Designing a minibinder against a Bacillales alpha/beta hydrolase

The target was an alpha/beta hydrolase from Bacillales, possibly one domain of a larger protein. Its site spanned the N-terminal strand, proline-rich loops and several helices, and the binder was a 77-residue miniprotein. All structures and binding effects were predicted by computer rather than measured.

Target sequence: MIVEDTPPPFPDKPIEIPSSPVAPLPFDWQVVTAMIKQLNEPNPDWWQNLPNINMPTLIIGGGSSHIPQNKLLEVSKLIPNCELVTIGDAGHFVHETHLPEFLAAVERFLDS

Starting binder: DDDFASPFGLAEDPAVRRLARQLLRQAREPRRETFPIGDDLSFEYYHEPLSERGLIASLGLSTPEGTPGSVNVIERQ

Here is the predicted structure of the unmutated complex.
């Protein structure tokens, strides 16, 4: 399992749910409202179940990301077989700006 | 398979999981799409081939401060 710069939801500032989309969407509006609800009311089971992830896991974090990197570290300590790699100059979309470094980490993980 | 590849809460809803699968199955070329859903709020998705071993796909919400949360999926080929 490979994850780019994403922790489970954690308590943060609430996001207001819009009453309707601004324009027609090619997918169900329920996708948007479900995601906002999960961010506003984080299910603690996602954090509590991290120790139950028994597959090898790689987390790649962006060192300049707005995502709190301490949350990624916390996840890496809770998943039994987990490696955290932080790419120091990268933001949230690590593969967009640092593709060679991102791929090197992925390939090393898949070969191990 | 696809359901456990998003372990981090945002794919808990069946509709979110269905969209994530649909995007992964329909991925034919790299692209990123943004859909405005509020004043300072957007829904974003992207997919891109990384290597012969897989691709990355992501769904997320975006604000001027950055993405508050996303679902990342990397499939091994």
């Amino acid at each position: 399992m490979i994850v780019e710069d994403t922790p489970p939801p954690f308590p943060d500032k609430p996001i207001e749910i819009p009453s309707s989309p601004v324009a027609p969407l090619p997918f169900d509006w329920q996708v948007v409202t479900a995601m906002i609800k999960q961010l506003n009311e984080p299910n603690p089971d996602w954090w509590q179940n991290l120790p139950n992830i028994n597959m090898p896991t790689l987390i790649i974090g962006g060192g300049s990301s707005h995502i709190p990197q301490n949350k990624l570290l916390e996840v890496s300590k809770l998943i039994p077989n987990c490696e955290l790699v932080t790419i120091g100059d990268a933001g949230h979309f690590v593969h967009e700006t640092h593709l060679p470094e991102f791929l090197a980490a992925v390939e090393r993980f898949l070969d191990s | 398979d696809d359901d456990f590849a998003s372990p981090f809460g945002l794919a808990e809803d069946p509709a979110v999981r269905r969209l994530a699968r649909q995007l992964l199955r329909q991925a034919r070329e790299p692209r990123r799409e943004t859909f405005p859903i509020g004043d300072d709020l957007s829904f974003e998705y992207y997919h891109e081939p990384l290597s012969e071993r897989g691709l990355i796909a992501s769904l997320g919400l975006s604000t001027p401060e950055g993405t508050p949360g996303s679902v990342n999926v990397i499939e091994r080929q």

Each variant was compared with the template, the best design up to that point.

The first variant changed the binder's Glu12 to Pro, Leu19 to Ala, Phe43 to Tyr and Ile74 to Pro. On the target, Glu12 had hydrogen-bonded to Gln38 and Trp46, Leu19 and Phe43 had shared the patch around Phe27 and Val31, and Ile74 had met Ile2 and Phe102. The set was computed to be strongly unfavorable. No reliable complex emerged, and no single mutation could be blamed.

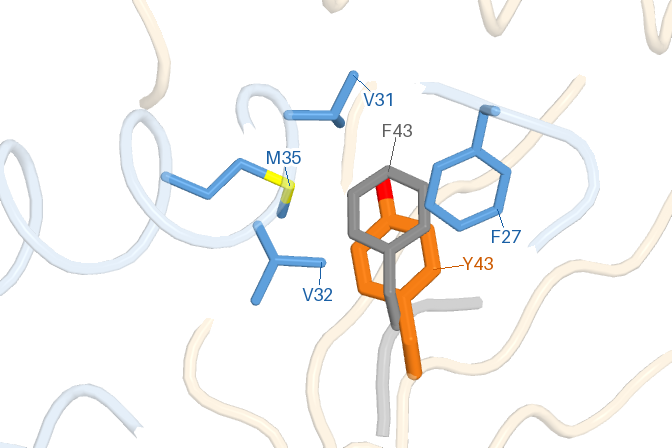
Phe43 to Tyr, with the old side chain gray, the new one orange, and target Phe27, Val31, Val32 and Met35 blue. Dashes in these pictures mark polar contacts in a single prediction; a bond that most other predictions lack is treated as absent in the text.

Next came Phe43 to Trp, replacing a strand residue that lay against the target's Phe27, Val31, Val32 and Met35. This was computed to be unfavorable. The binder could not be placed with confidence, perhaps because the larger indole fitted this hydrophobic patch poorly.

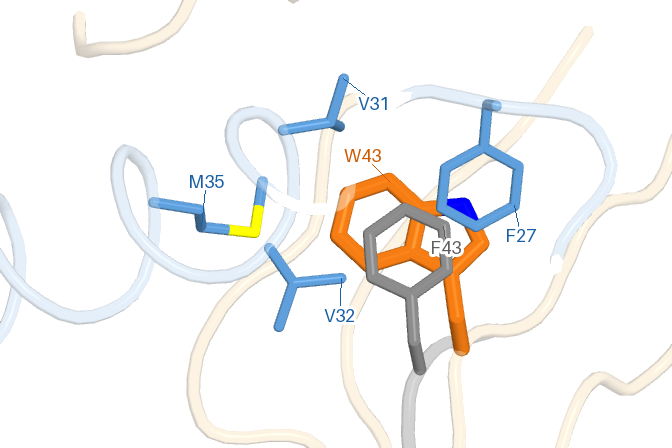
Phe43 to Trp beside target Phe27, Val31, Val32 and Met35.

Ser6 to Pro altered a loop residue that only grazed the target's Trp46. The mutation was computed to be favorable and entered the template. Pro6 rested on target Met1, while binder Phe8 shifted from target Val3, Thr6 and Pro7 toward Trp46 and Ile53. Proline restricts the backbone and may have steadied the loop.

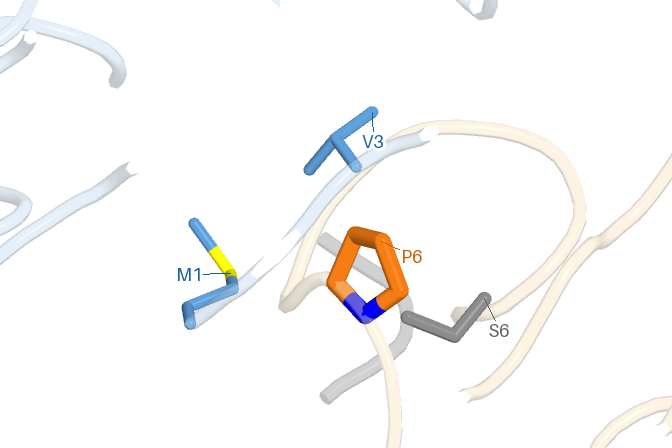
Ser6 to Pro near target Met1 and Val3.

Pro36 to Trp fell in the binder's first strand, where the proline had no lasting target contact. The computed effect was very unfavorable, and no dependable binding mode was found. Lost contacts could not explain this, but the strand's shape may have relied on proline.

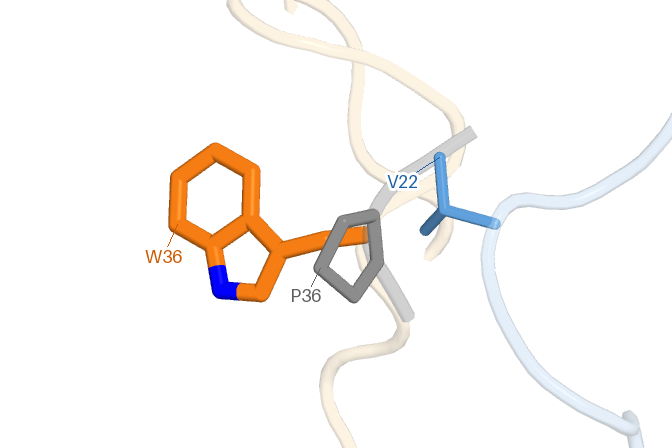
Pro36 to Trp near target Val22.

Another variant combined Tyr46 to Glu, Arg53 to Tyr, Gly69 to Ile and Ser70 to Glu. Tyr46 and Ser70 had hydrogen-bonded to the target's His95 and His92, respectively, Arg53 had paired with its Asp111, and Gly69 had brushed its Met35 and Leu39. Together they were computed to be highly unfavorable, leaving the placement uncertain. Lost polar partners or crowding at the former glycine could have contributed.

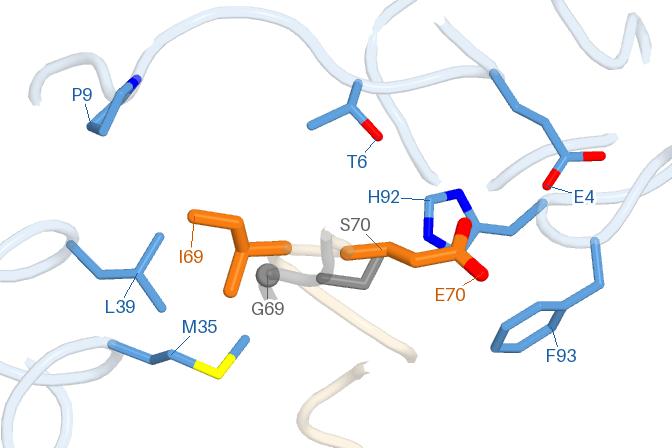
Ser70 to Glu and Gly69 to Ile, with target residues including Met35, Leu39, His92 and Phe93.

Gly38 to Ser, Tyr45 to Leu, Gly60 to Thr and Ile74 to Leu were then made together. Gly38 had no steady partner, Tyr45 touched target Phe27, Gly60 skimmed Met35, and Ile74 met Ile2 and Phe102. The combination was computed to be favorable, and all were kept. Both leucines preserved the old contacts, Ser38 lightly touched target Pro18 and Val22, and Thr60 grazed Phe93. Binder Pro36 also reached target Val22. Replacing glycines may have stabilized the strands, although no mutation was isolated.

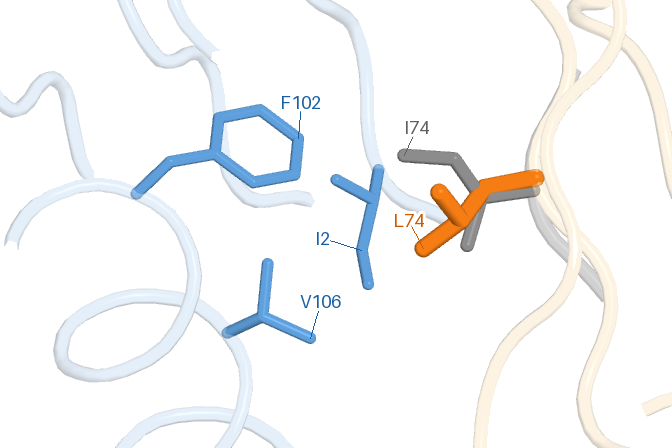
Ile74 to Leu beside target Ile2, Phe102 and Val106.

Pro36 to Val replaced the proline now resting on target Val22. The change was computed to be unfavorable. Valine kept that contact, but binder Pro6 and Leu59 lost target Met1 and Met35, respectively. As with tryptophan, the missing backbone constraint was a plausible cause.

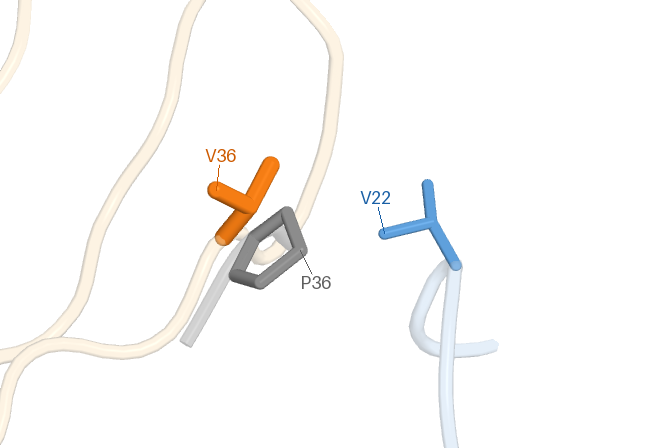
Pro36 to Val beside target Val22.

Glu12 to Asp shortened a loop side chain that lay against target Trp46 and hydrogen-bonded to it. Computed to be favorable, it joined the template. Asp12 retained both interactions, while binder Phe8 regained target Pro7 and binder Ala15 reached Val31. The shorter acid probably held the same bond with less flexibility.

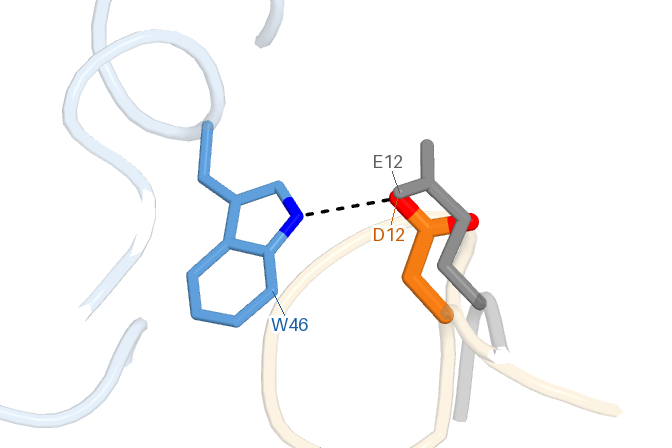
Glu12 to Asp beside target Trp46.

The following variant carried Pro7 to Glu, Phe8 to Trp, Arg32 to Leu and Leu50 to Glu. Pro7 had touched target Met1 and Ile53, and Phe8 had nestled among residues including Val3, Pro8 and Trp46. Arg32 had formed a salt bridge with target Glu96, and Leu50 had met His95 and Phe102. The computed result was strongly unfavorable, with no trustworthy complex. Charges on nonpolar surfaces, a larger ring and the lost salt bridge were all possible causes.

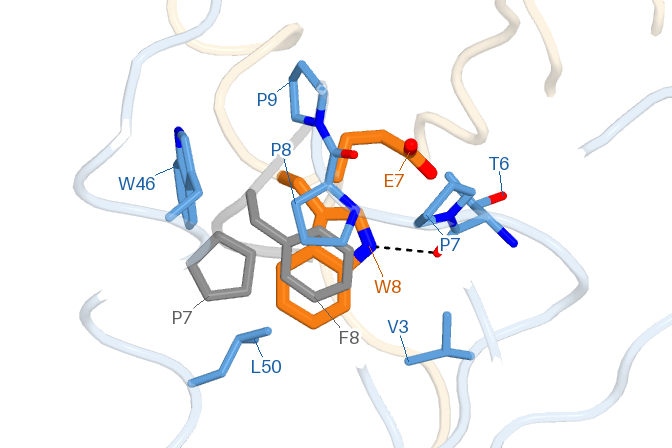
Phe8 to Trp and Pro7 to Glu, with target residues including Val3, Pro7, Pro8 and Trp46.

Pro64 to Lys changed a loop residue with no persistent target contact. It was computed to be very unfavorable. Lys64 found no partner either, but binder Asp12 lost its hydrogen bond to target Trp46, and binder Glu44 came near the like charge of target Glu96. The proline may have shaped the interface indirectly.

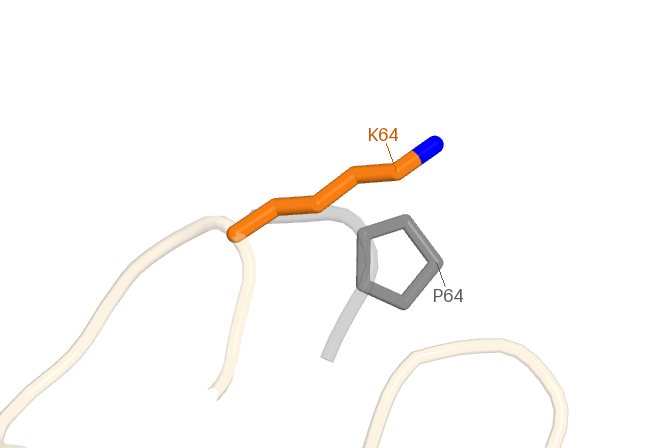
Pro64 to Lys, with no target residue close enough to draw.

Ser62 to Arg, in the third strand, also replaced a residue without a steady partner. The computed outcome was markedly unfavorable. Arginine made no lasting contact, and binder Ala15, Ser51 and Arg53 lost target Val31, Leu103 and Leu110, respectively. The contacts did not reveal why.

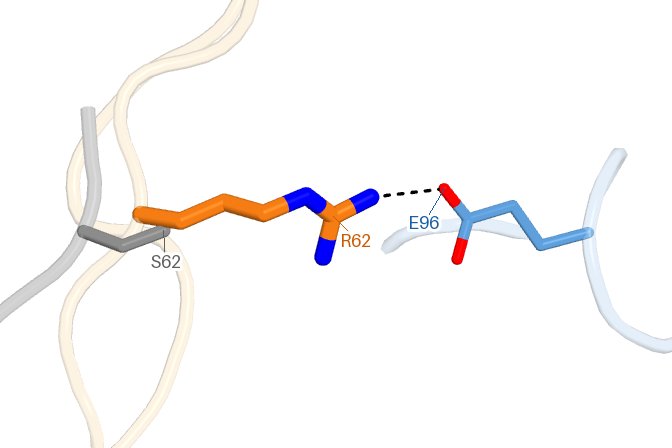
Ser62 to Arg near target Glu96.

Phe43 to Tyr was then made alone, on the ring covering target Phe27, Val31, Val32 and Met35. By itself it was computed to be strongly unfavorable, and the binder had no reliable placement. The hydroxyl probably added both bulk and polarity where neither was accommodated.

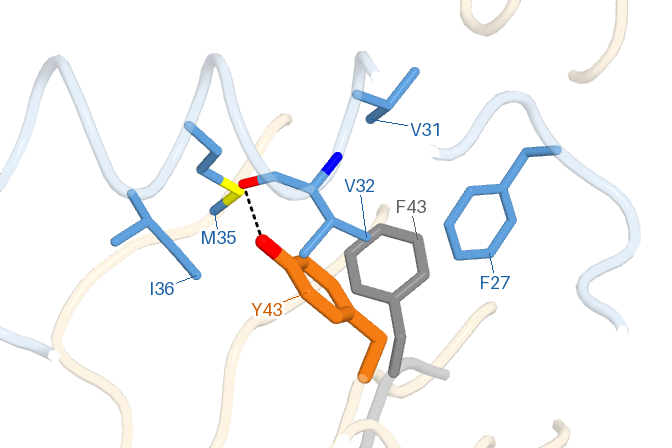
Phe43 to Tyr among target Phe27, Val31, Val32, Met35 and Ile36.

Ile37 to Glu replaced a strand residue that leaned on target Trp29 and Val32. This was computed to be highly unfavorable. No convincing complex formed, presumably because burying a carboxylate against nonpolar side chains strips away its water without compensation.

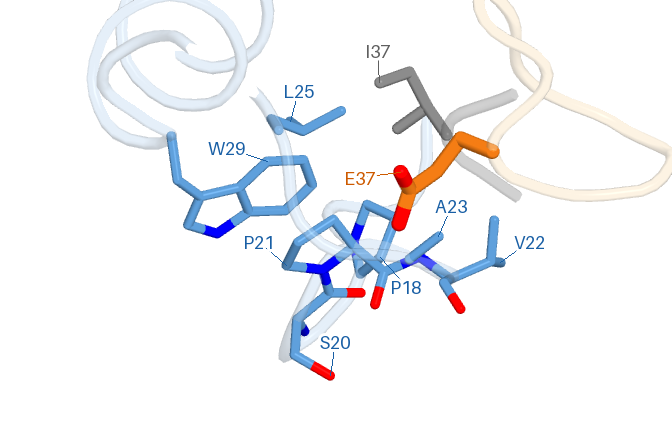
Ile37 to Glu, laid onto the earlier design's pose, with target residues including Pro18, Val22, Leu25 and Trp29.

Glu48 to Arg reversed the charge of a strand residue that by then had no stable target contact. The reversal was computed to be favorable and was carried forward. Arg48 only grazed target Leu99, and binder Arg53 lost target Leu110 and Asp111, so contacts did not explain the gain. A positive charge may have suited a region containing target Glu96.

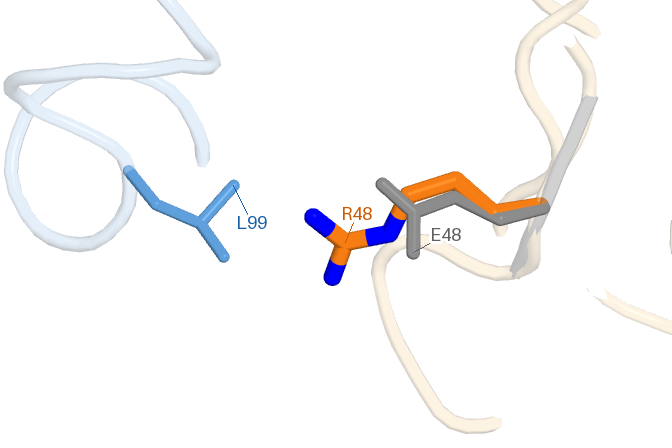
Glu48 to Arg near target Leu99.

A further variant joined Leu10 to Lys, Phe43 to Ile, Leu61 to Phe and Asn72 to Ser. Leu10 had touched target Met35, Gln38 and Leu39, Phe43 its usual patch, and Leu61 Met35 and Ile36, while Asn72 had hydrogen-bonded to Glu4. The group was computed to be very unfavorable. Lys10 moved to target Pro9 and made a backbone hydrogen bond to Gln38, Ile43 kept only Phe27, Phe61 added Val32, and Ser72 lost its partner. Poorer hydrophobic coverage was a plausible shared cause.

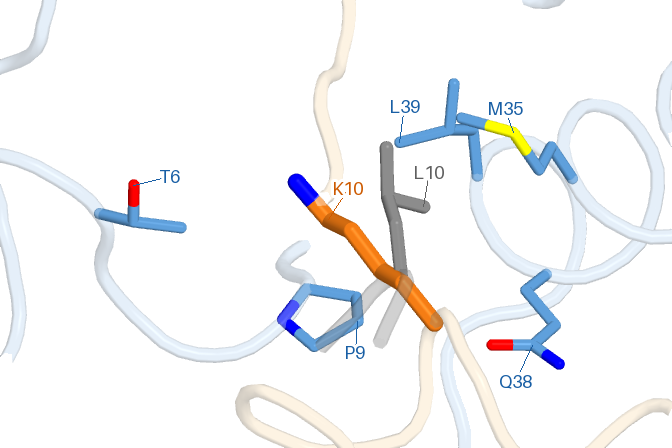
Leu10 to Lys with target Thr6, Pro9, Met35, Gln38 and Leu39.

Leu61 to Phe was also made separately, at the strand position facing target Met35 and Ile36. Its computed effect was strongly unfavorable. The ring kept those partners and reached Val32, but binder Pro7 lost target Met1 and Ile53, and binder Phe8 lost Trp46. The extra bulk may have shifted the binder and loosened its N-terminal loop.

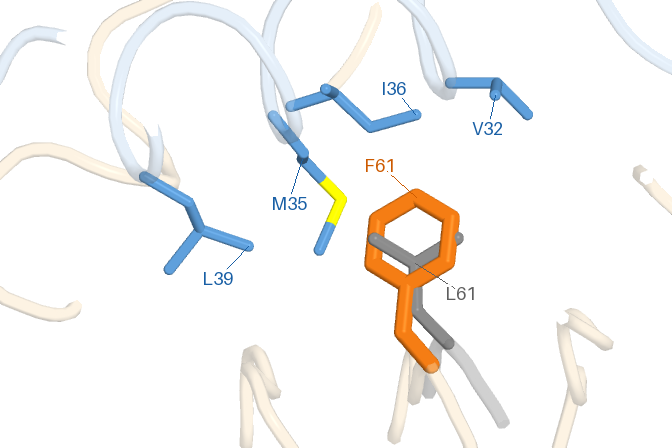
Leu61 to Phe beside target Val32, Met35, Ile36 and Leu39.

Phe43 to Glu put an acid in place of the ring against target Phe27, Val31, Val32 and Met35. It was computed to be highly unfavorable. Glu43 retained only Phe27, and binder Phe8 and Asp12 lost their contact and hydrogen bond, respectively, with target Trp46. Taken together, the substitutions here suggested a need for both phenylalanine's shape and its nonpolar character.

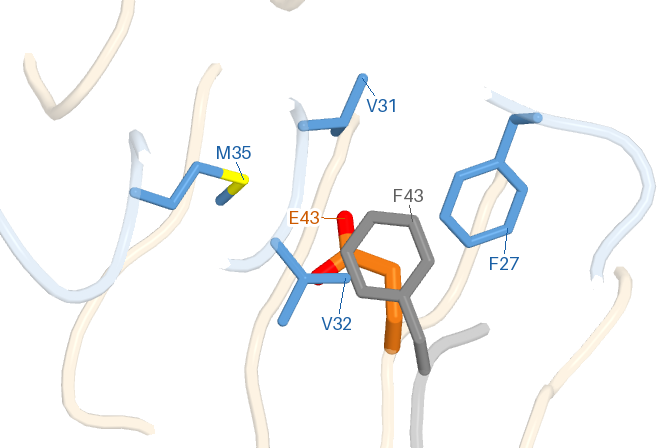
Phe43 to Glu beside target Phe27, Val31, Val32 and Met35.

The best design was therefore the template carrying Ser6 to Pro, Glu12 to Asp, Gly38 to Ser, Tyr45 to Leu, Glu48 to Arg, Gly60 to Thr and Ile74 to Leu. It was computed to be far more favorable than the start, with a confidently predicted interface.

Final binder: DDDFAPPFGLADDPAVRRLARQLLRQAREPRRETFPISDDLSFELYHRPLSERGLIASLTLSTPEGTPGSVNVLERQ

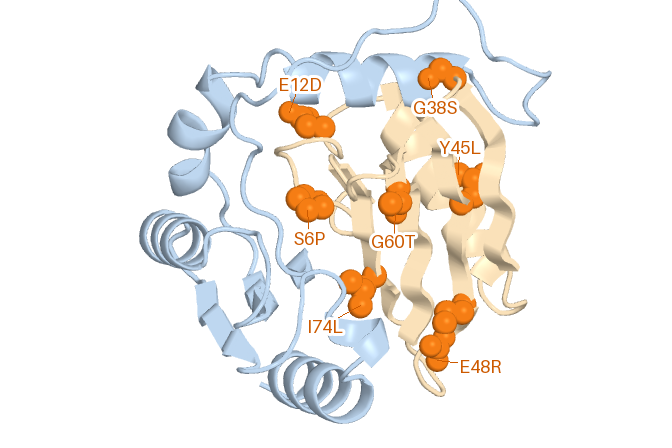
The final complex, with the target pale blue, the binder pale orange and the side chains that differ from the start as orange spheres.

The predictions favored closely fitted nonpolar side chains against the target helix running from Trp29 to Leu39 and the adjoining Phe27. On the binder, that meant phenylalanine at 43, leucine at 61 and a hydrophobe such as isoleucine at 37. In the modelled complex, binder Leu10 and Leu19 extended this surface, Phe8 lay by target Trp46, and Leu50 and Leu74 covered target Phe102, although none of these was tested alone.

Around those contacts, the predictions favored a short acid at binder position 12 for target Trp46, arginine at 48, prolines at 6, 36 and 64, and serine at 62. The final model also kept binder Arg32 paired with target Glu96, and binder Ser70 and Asn72 hydrogen-bonded to target His92 and Glu4. The predictions argued against charges on the hydrophobic patch, larger rings at 43 or 61, and treating a residue as freely replaceable merely because it did not touch the target.